# Substitutions in a minibinder against adhesion G-protein coupled receptor V1

The target was a Calx-beta domain of human adhesion G-protein coupled receptor V1.

Target sequence: KPYGVLSFNSVLFERTVIIDEDRISRYEEITVVRNGGTHGNVSANWVLTRNSTDPSPVTADIRPSSGVLHFAQGQMLATIPLTVVDDDLPEEAEAYLLQIL

Starting binder sequence: GEYLEVNSPAEVAALAAFIQAAAKDAKKGKRRAKIIILLNPEAEDGDTVPLSVKRIIRDKDGDVVDEVNKNFRMSKEDFAEFLKLLKQ

Predicted complex (target, then binder):
Amino acid sequence: KPYGVLSFNSVLFERTVIIDEDRISRYEEITVVRNGGTHGNVSANWVLTRNSTDPSPVTADIRPSSGVLHFAQGQMLATIPLTVVDDDLPEEAEAYLLQIL
Amino acid sequence: GEYLEVNSPAEVAALAAFIQAAAKDAKKGKRRAKIIILLNPEAEDGDTVPLSVKRIIRDKDGDVVDEVNKNFRMSKEDFAEFLKLLKQ
Repeated sequence: KPYGVLSFNSVLFERTVIIDEDRISRYEEITVVRNGGTHGNVSANWVLTRNSTDPSPVTADIRPSSGVLHFAQGQMLATIPLTVVDDDLPEEAEAYLLQIL
Repeated sequence: GEYLEVNSPAEVAALAAFIQAAAKDAKKGKRRAKIIILLNPEAEDGDTVPLSVKRIIRDKDGDVVDEVNKNFRMSKEDFAEFLKLLKQ
């Protein structure tokens, strides 16, 4: 594959905690690696969805919930910047799916 | 990254239980848990699904007090069961 294979880097980056009244927000950068070929410009859509029966929008917890990654010619790394919102109320642990389409 | 293979329904159940157990303990201590499953688009290794699981536990002040980042491979059927077991 001349355009490479996209995969997630499992290394977690935490940058800033923002406290807003009853909530704590953190910035996460999810690294996507382009391996096996870096020929050409490549774009990939990504989506974040909730893996639970909770009907509320995923953007109440993590935002944004979709976007486009762009890799320039020869570019091997790009990041998905997520804001993780946490309130001061205890919650059941919920799973989220981050998928590159 | 190094991928751990999950090769049976029992292993799937054990993994789901392991991930959830620390989240239950965190809730008891007023900590918060998020589980983010990162789906790699690659499915070229036969019928297996490569994924990364990120489990982050924070205290009430927002500081990370525990974190798991692990890579797994499992069949598509086992992955569907894994997601089902993680739902509330």

All structures and binding outcomes here were computed predictions, not measurements.

## Design 1: L38Q/K54A/E67T

It seemed that L38Q/K54A/E67T left predicted affinity slightly lower. On the binder's first strand, Leu38 had rested against the target's Phe8, Ile30 and Leu98. Glutamine lost Ile30, and its polar amide probably suited this oily patch less well. Binder position 54 traded target Leu12 for Val11, and binder Thr67 reached target Phe13, so no single substitution could be blamed. The starting binder remained the working design.

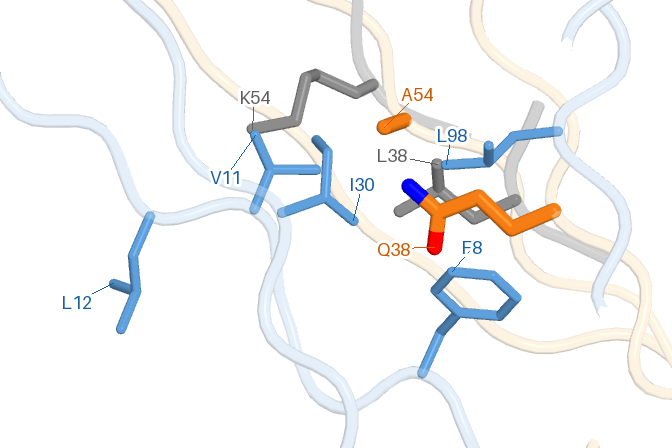
L38Q and K54A near target Phe8, Val11, Leu12, Ile30 and Leu98, with old side chains gray, new ones orange and target residues blue. Here and below, any dashes link polar atoms that lie close in one sampled model; the text counts only contacts that most of the models share.

## Design 2: L38M/A43L

The L38M/A43L mutant looked like a slight improvement in predicted binding. Binder Met38, flexible and still nonpolar, kept all of leucine's partners. In the following loop, binder Ala43 had made no consistent contact, whereas leucine reached the target's Val5 and Ser7. Either substitution could have improved the fit, and both entered the working design.

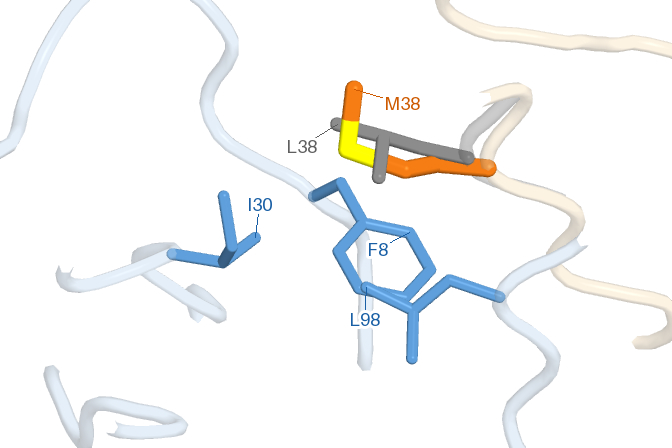
L38M beside target Phe8, Ile30 and Leu98.

## Design 3: A33N/L39F/D61F

The binder with A33N/L39F/D61F was predicted to be a far stronger hit than the working design. On the first strand, binder Phe39 kept leucine's backbone hydrogen bonds to target Leu98 and Ile100 and its contact with Gln99, while adding Leu97. The broad ring plausibly covered this stretch of target strand more fully.

The other substitutions gave up contacts. Binder Asn33 left target Ala93 and only grazed Glu94, while binder Phe61 lost a backbone hydrogen bond to target Arg26. That pointed toward Phe39, though this design alone could not separate the three. All were carried forward.

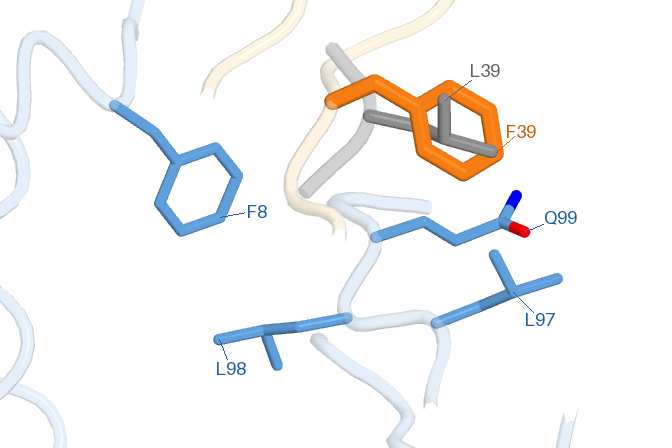
L39F beside target Phe8, Leu97, Leu98 and Gln99.

## Design 4: K60L

Grafting K60L onto the working design greatly loosened its predicted grip. Binder Lys60, in a loop, had only brushed target Asp88, and with leucine the binder could not be placed reliably. Losing a positive charge near an acidic target loop may have mattered, but so faint a contact did not explain so large a loss. Lysine stayed.

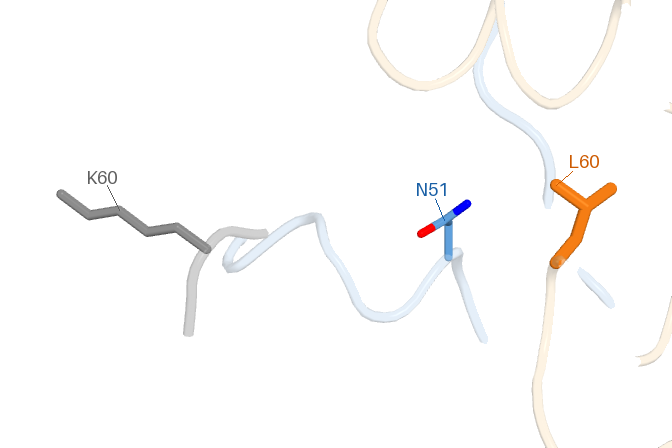
K60L near target Asn51, with the old binder laid onto the new pose.

## Design 5: F39I

After F39I, the binder was predicted to hold the target far more loosely than the working design did. Binder Ile39 still met target Leu97 and Gln99 and kept the backbone hydrogen bonds. However, the binder shifted, separating its Lys34 from target Tyr96 and its Met38 from target Ile30. A shorter, branched side chain apparently could touch the same neighbors as the ring without supporting the same overall fit. Phenylalanine was kept.

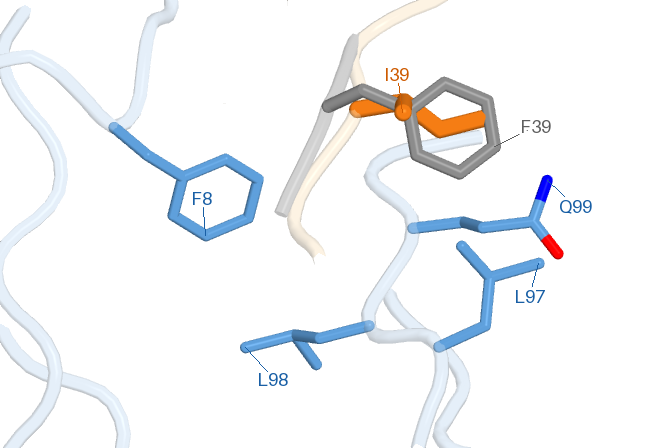
F39I beside target Phe8, Leu97, Leu98 and Gln99.

## Design 6: E42W/K54L

E42W/K54L appeared to leave computed affinity far lower. The binder's loop residue Glu42 had formed a salt bridge with target Lys1, and its second-strand Lys54 had lain against target Ile30. With both charges replaced by bulky hydrophobic groups, no trustworthy arrangement emerged, so the cause remained unresolved. Neither substitution was kept.

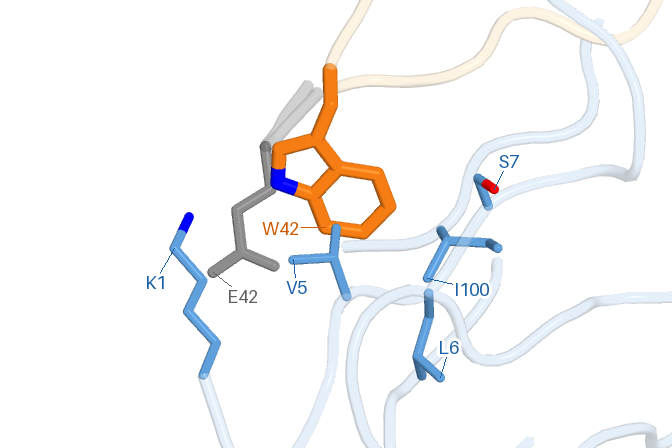
E42W near target Lys1, Val5, Leu6, Ser7 and Ile100.

## Design 7: F39L

Frankly, the F39L mutant looked like a large step backward in predicted binding. It restored the binder's original leucine while leaving Asn33 and Phe61 in place, and the modelled complex became uncertain. This isolated the importance of binder Phe39, which stayed. Since neither leucine nor isoleucine could replace it, the surface at target Leu97 and Gln99 probably favored the ring's size and flatness over hydrophobicity alone.

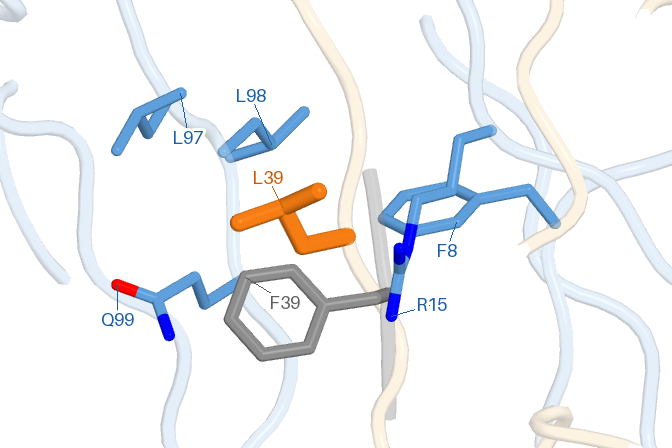
F39L near target Phe8, Arg15, Leu97, Leu98 and Gln99.

## Design 8: N33K/I36W

The binder with N33K/I36W was predicted to be a hit comparable to the working design. Binder Lys33 exchanged a faint contact with target Glu94 for a salt bridge to Glu21. Binder Ile36 had skimmed target Tyr96 and Leu98, whereas tryptophan met Glu28, Ile62 and Leu82 and bonded backbone to backbone with Ile18. The binder also moved, and its Met38 lost target Ile30, so gains and losses may have cancelled. The working design was unchanged.

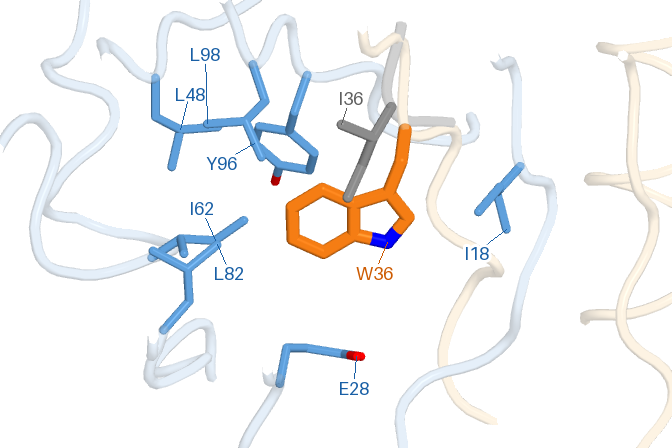
I36W among target Ile18, Glu28, Leu48, Ile62, Leu82, Tyr96 and Leu98.

## Design 9: E67T

Adding E67T to the working design improved its modelled grip. On the binder's third strand, Glu67 had sat close to the similarly charged target Glu28. Neutral threonine made only light contact with target Glu14, Thr16 and Glu28, so the gain probably came from relieving repulsion. In Design 1, this substitution had come with two others, and binder Glu67 had shown no such repulsion to relieve. This time it was carried forward.

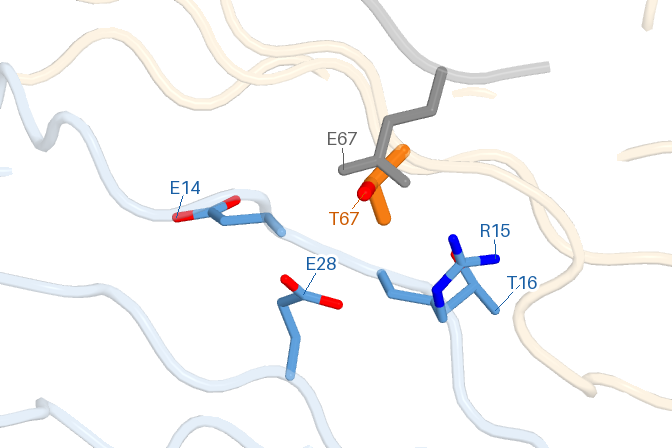
E67T near target Glu14, Arg15, Thr16 and Glu28.

## Design 10: K34F/V64Q

After K34F/V64Q, the binder was expected to hold on more loosely than the working design did. Binder Lys34 had lain along target Ile62, Val84 and Tyr96, hydrogen-bonding to that tyrosine and forming salt bridges with Asp86 and Glu94. Phenylalanine retained only Val84, suggesting that this site suited lysine's pairing of an oily stem with a charged tip. Binder loop position 64 also traded its contact with target Thr16 for glancing ones and may have shared the blame. Both substitutions were dropped.

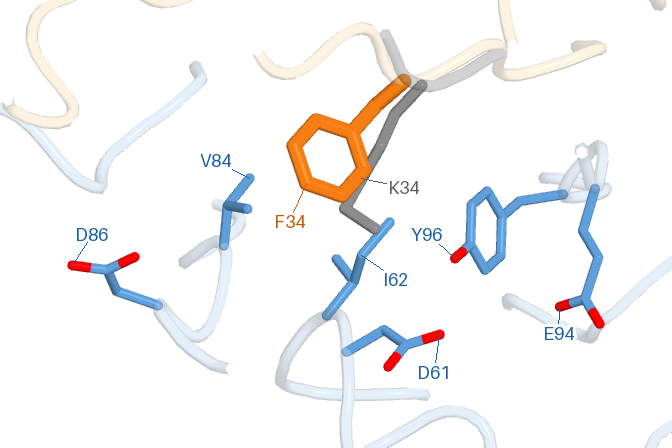
K34F among target Asp61, Ile62, Val84, Asp86, Glu94 and Tyr96.

## Design 11: K24R/S52Q

It seemed that K24R/S52Q left predicted affinity much lower. In the binder's first helix, Arg24 grazed target Glu91 just as lysine had. On its second strand, Gln52 met target Ser10, where serine had lightly touched Phe8 and Asn9. Elsewhere, binder Tyr3 lost its hydrogen bond to target Asn9, and binder Lys27 its salt bridge to target Glu91. The longer glutamine may have disturbed its surroundings, but the local contacts did not account for the size of the loss. The pair was set aside.

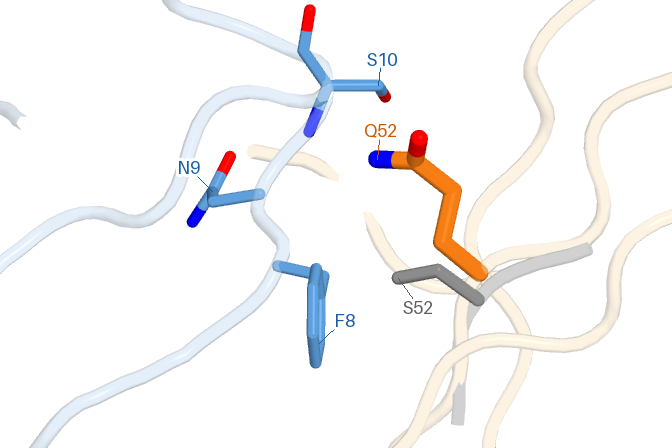
S52Q beside target Phe8, Asn9 and Ser10.

## Design 12: I35Y/M38F

The I35Y/M38F mutant looked like a major setback for predicted binding. Binder Ile35 had made backbone hydrogen bonds with target Glu94 and Tyr96 and touched Ala95, while binder Met38 had occupied the patch around target Phe8. With aromatic rings at both positions, the binder found no dependable placement. Crowding between the paired strands was one possible cause, attributable to neither substitution alone. Neither was adopted.

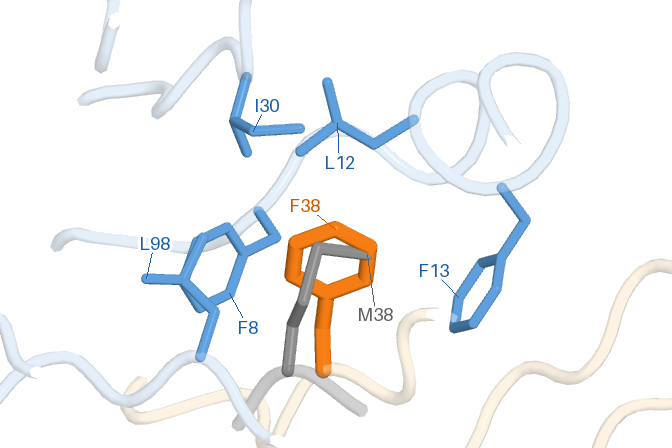
M38F near target Phe8, Leu12, Phe13, Ile30 and Leu98.

## Design 13: Q88I

The binder with Q88I was predicted to be a slightly weaker hit than the working design. Gln88, the binder's C-terminal residue, had hydrogen-bonded to target Thr53 and Ala93 and touched Glu92. Isoleucine lay against target Ala95, Tyr96 and Leu97 instead. The new nonpolar contact apparently fell just short of repaying the lost hydrogen bonds, and glutamine stayed.

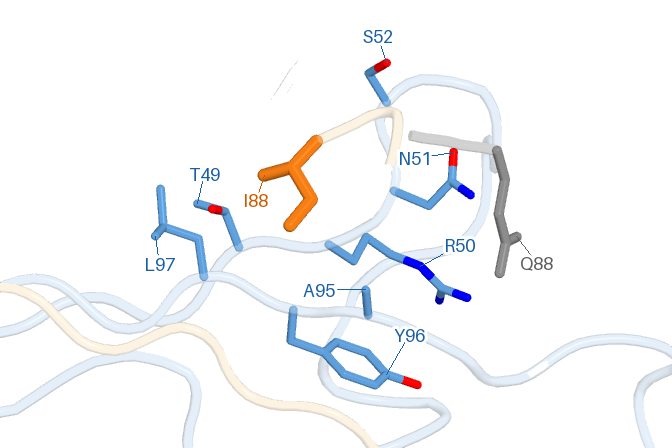
Q88I near target Asn51, Ala95, Tyr96 and Leu97, with the old binder laid onto the new pose.

## Design 14: P41H/D63M/D66N

Grafting P41H/D63M/D66N onto the working design loosened its computed grip. Binder His41 kept proline's contact with target Gln99 and added hydrogen bonds to Gln99 and Ile100. In another loop, binder Met63 left target Ile18 and a likely repulsion with Asp20 for Ser25 and Arg26. Binder Asn66 brushed target Arg15, where aspartate had lacked a steady partner. These changes looked harmless or helpful locally, but the binder's first helix lost contacts with target Leu89 and Ala93, which may have outweighed them. None was kept.

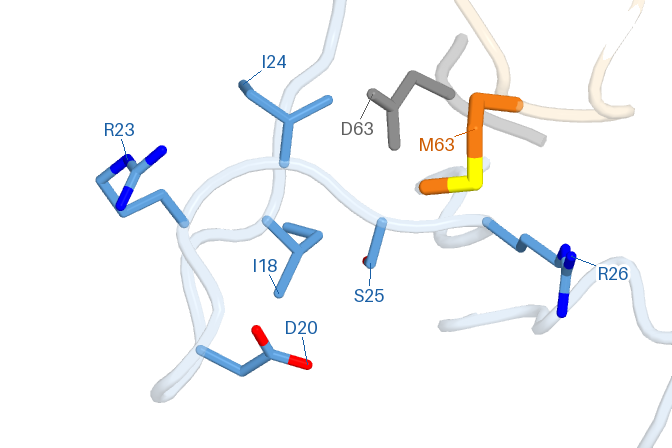
D63M near target Ile18, Asp20, Arg23, Ile24, Ser25 and Arg26.

## The resulting binder: A33N/L38M/L39F/A43L/D61F/E67T

The best overall was Design 9, which included the substitutions from Designs 2 and 3. It had a confidently modelled interface and was predicted to bind far better than the starting binder.

Final sequence: GEYLEVNSPAEVAALAAFIQAAAKDAKKGKRRNKIIIMFNPELEDGDTVPLSVKRIIRDKFGDVVDTVNKNFRMSKEDFAEFLKLLKQ

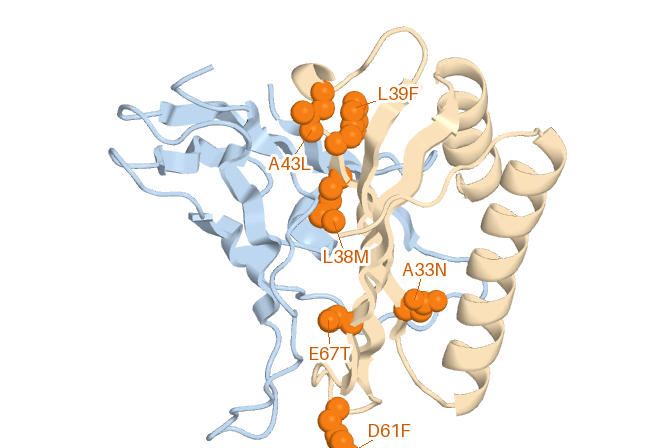
The whole final complex, with the target pale blue, the binder pale orange and side chains that differ from the start as orange spheres.

## What the predictions favored

The predictions favored a binder strand whose positions 35, 37 and 39 paired through the backbone with the target from Glu94 to Ile100. The clearest side-chain preference was phenylalanine at binder position 39, over target Leu97 and Gln99. Combined substitutions suggested, less firmly, that the binder wanted methionine or leucine at 38, isoleucine at 35 and leucine at 43.

Around that strand, the favored design answered the target's acidic residues with binder Lys27, Arg32, Lys34 and Lys54, a neutral threonine at 67, and a glutamine at 88 that hydrogen-bonded to nearby target loops. The predictions argued against leucine or isoleucine at binder position 39, rings at both 35 and 38, a negative charge beside target Glu28, and hydrophobic replacements for the binder's lysines at 60 and, less certainly, 34 and 54.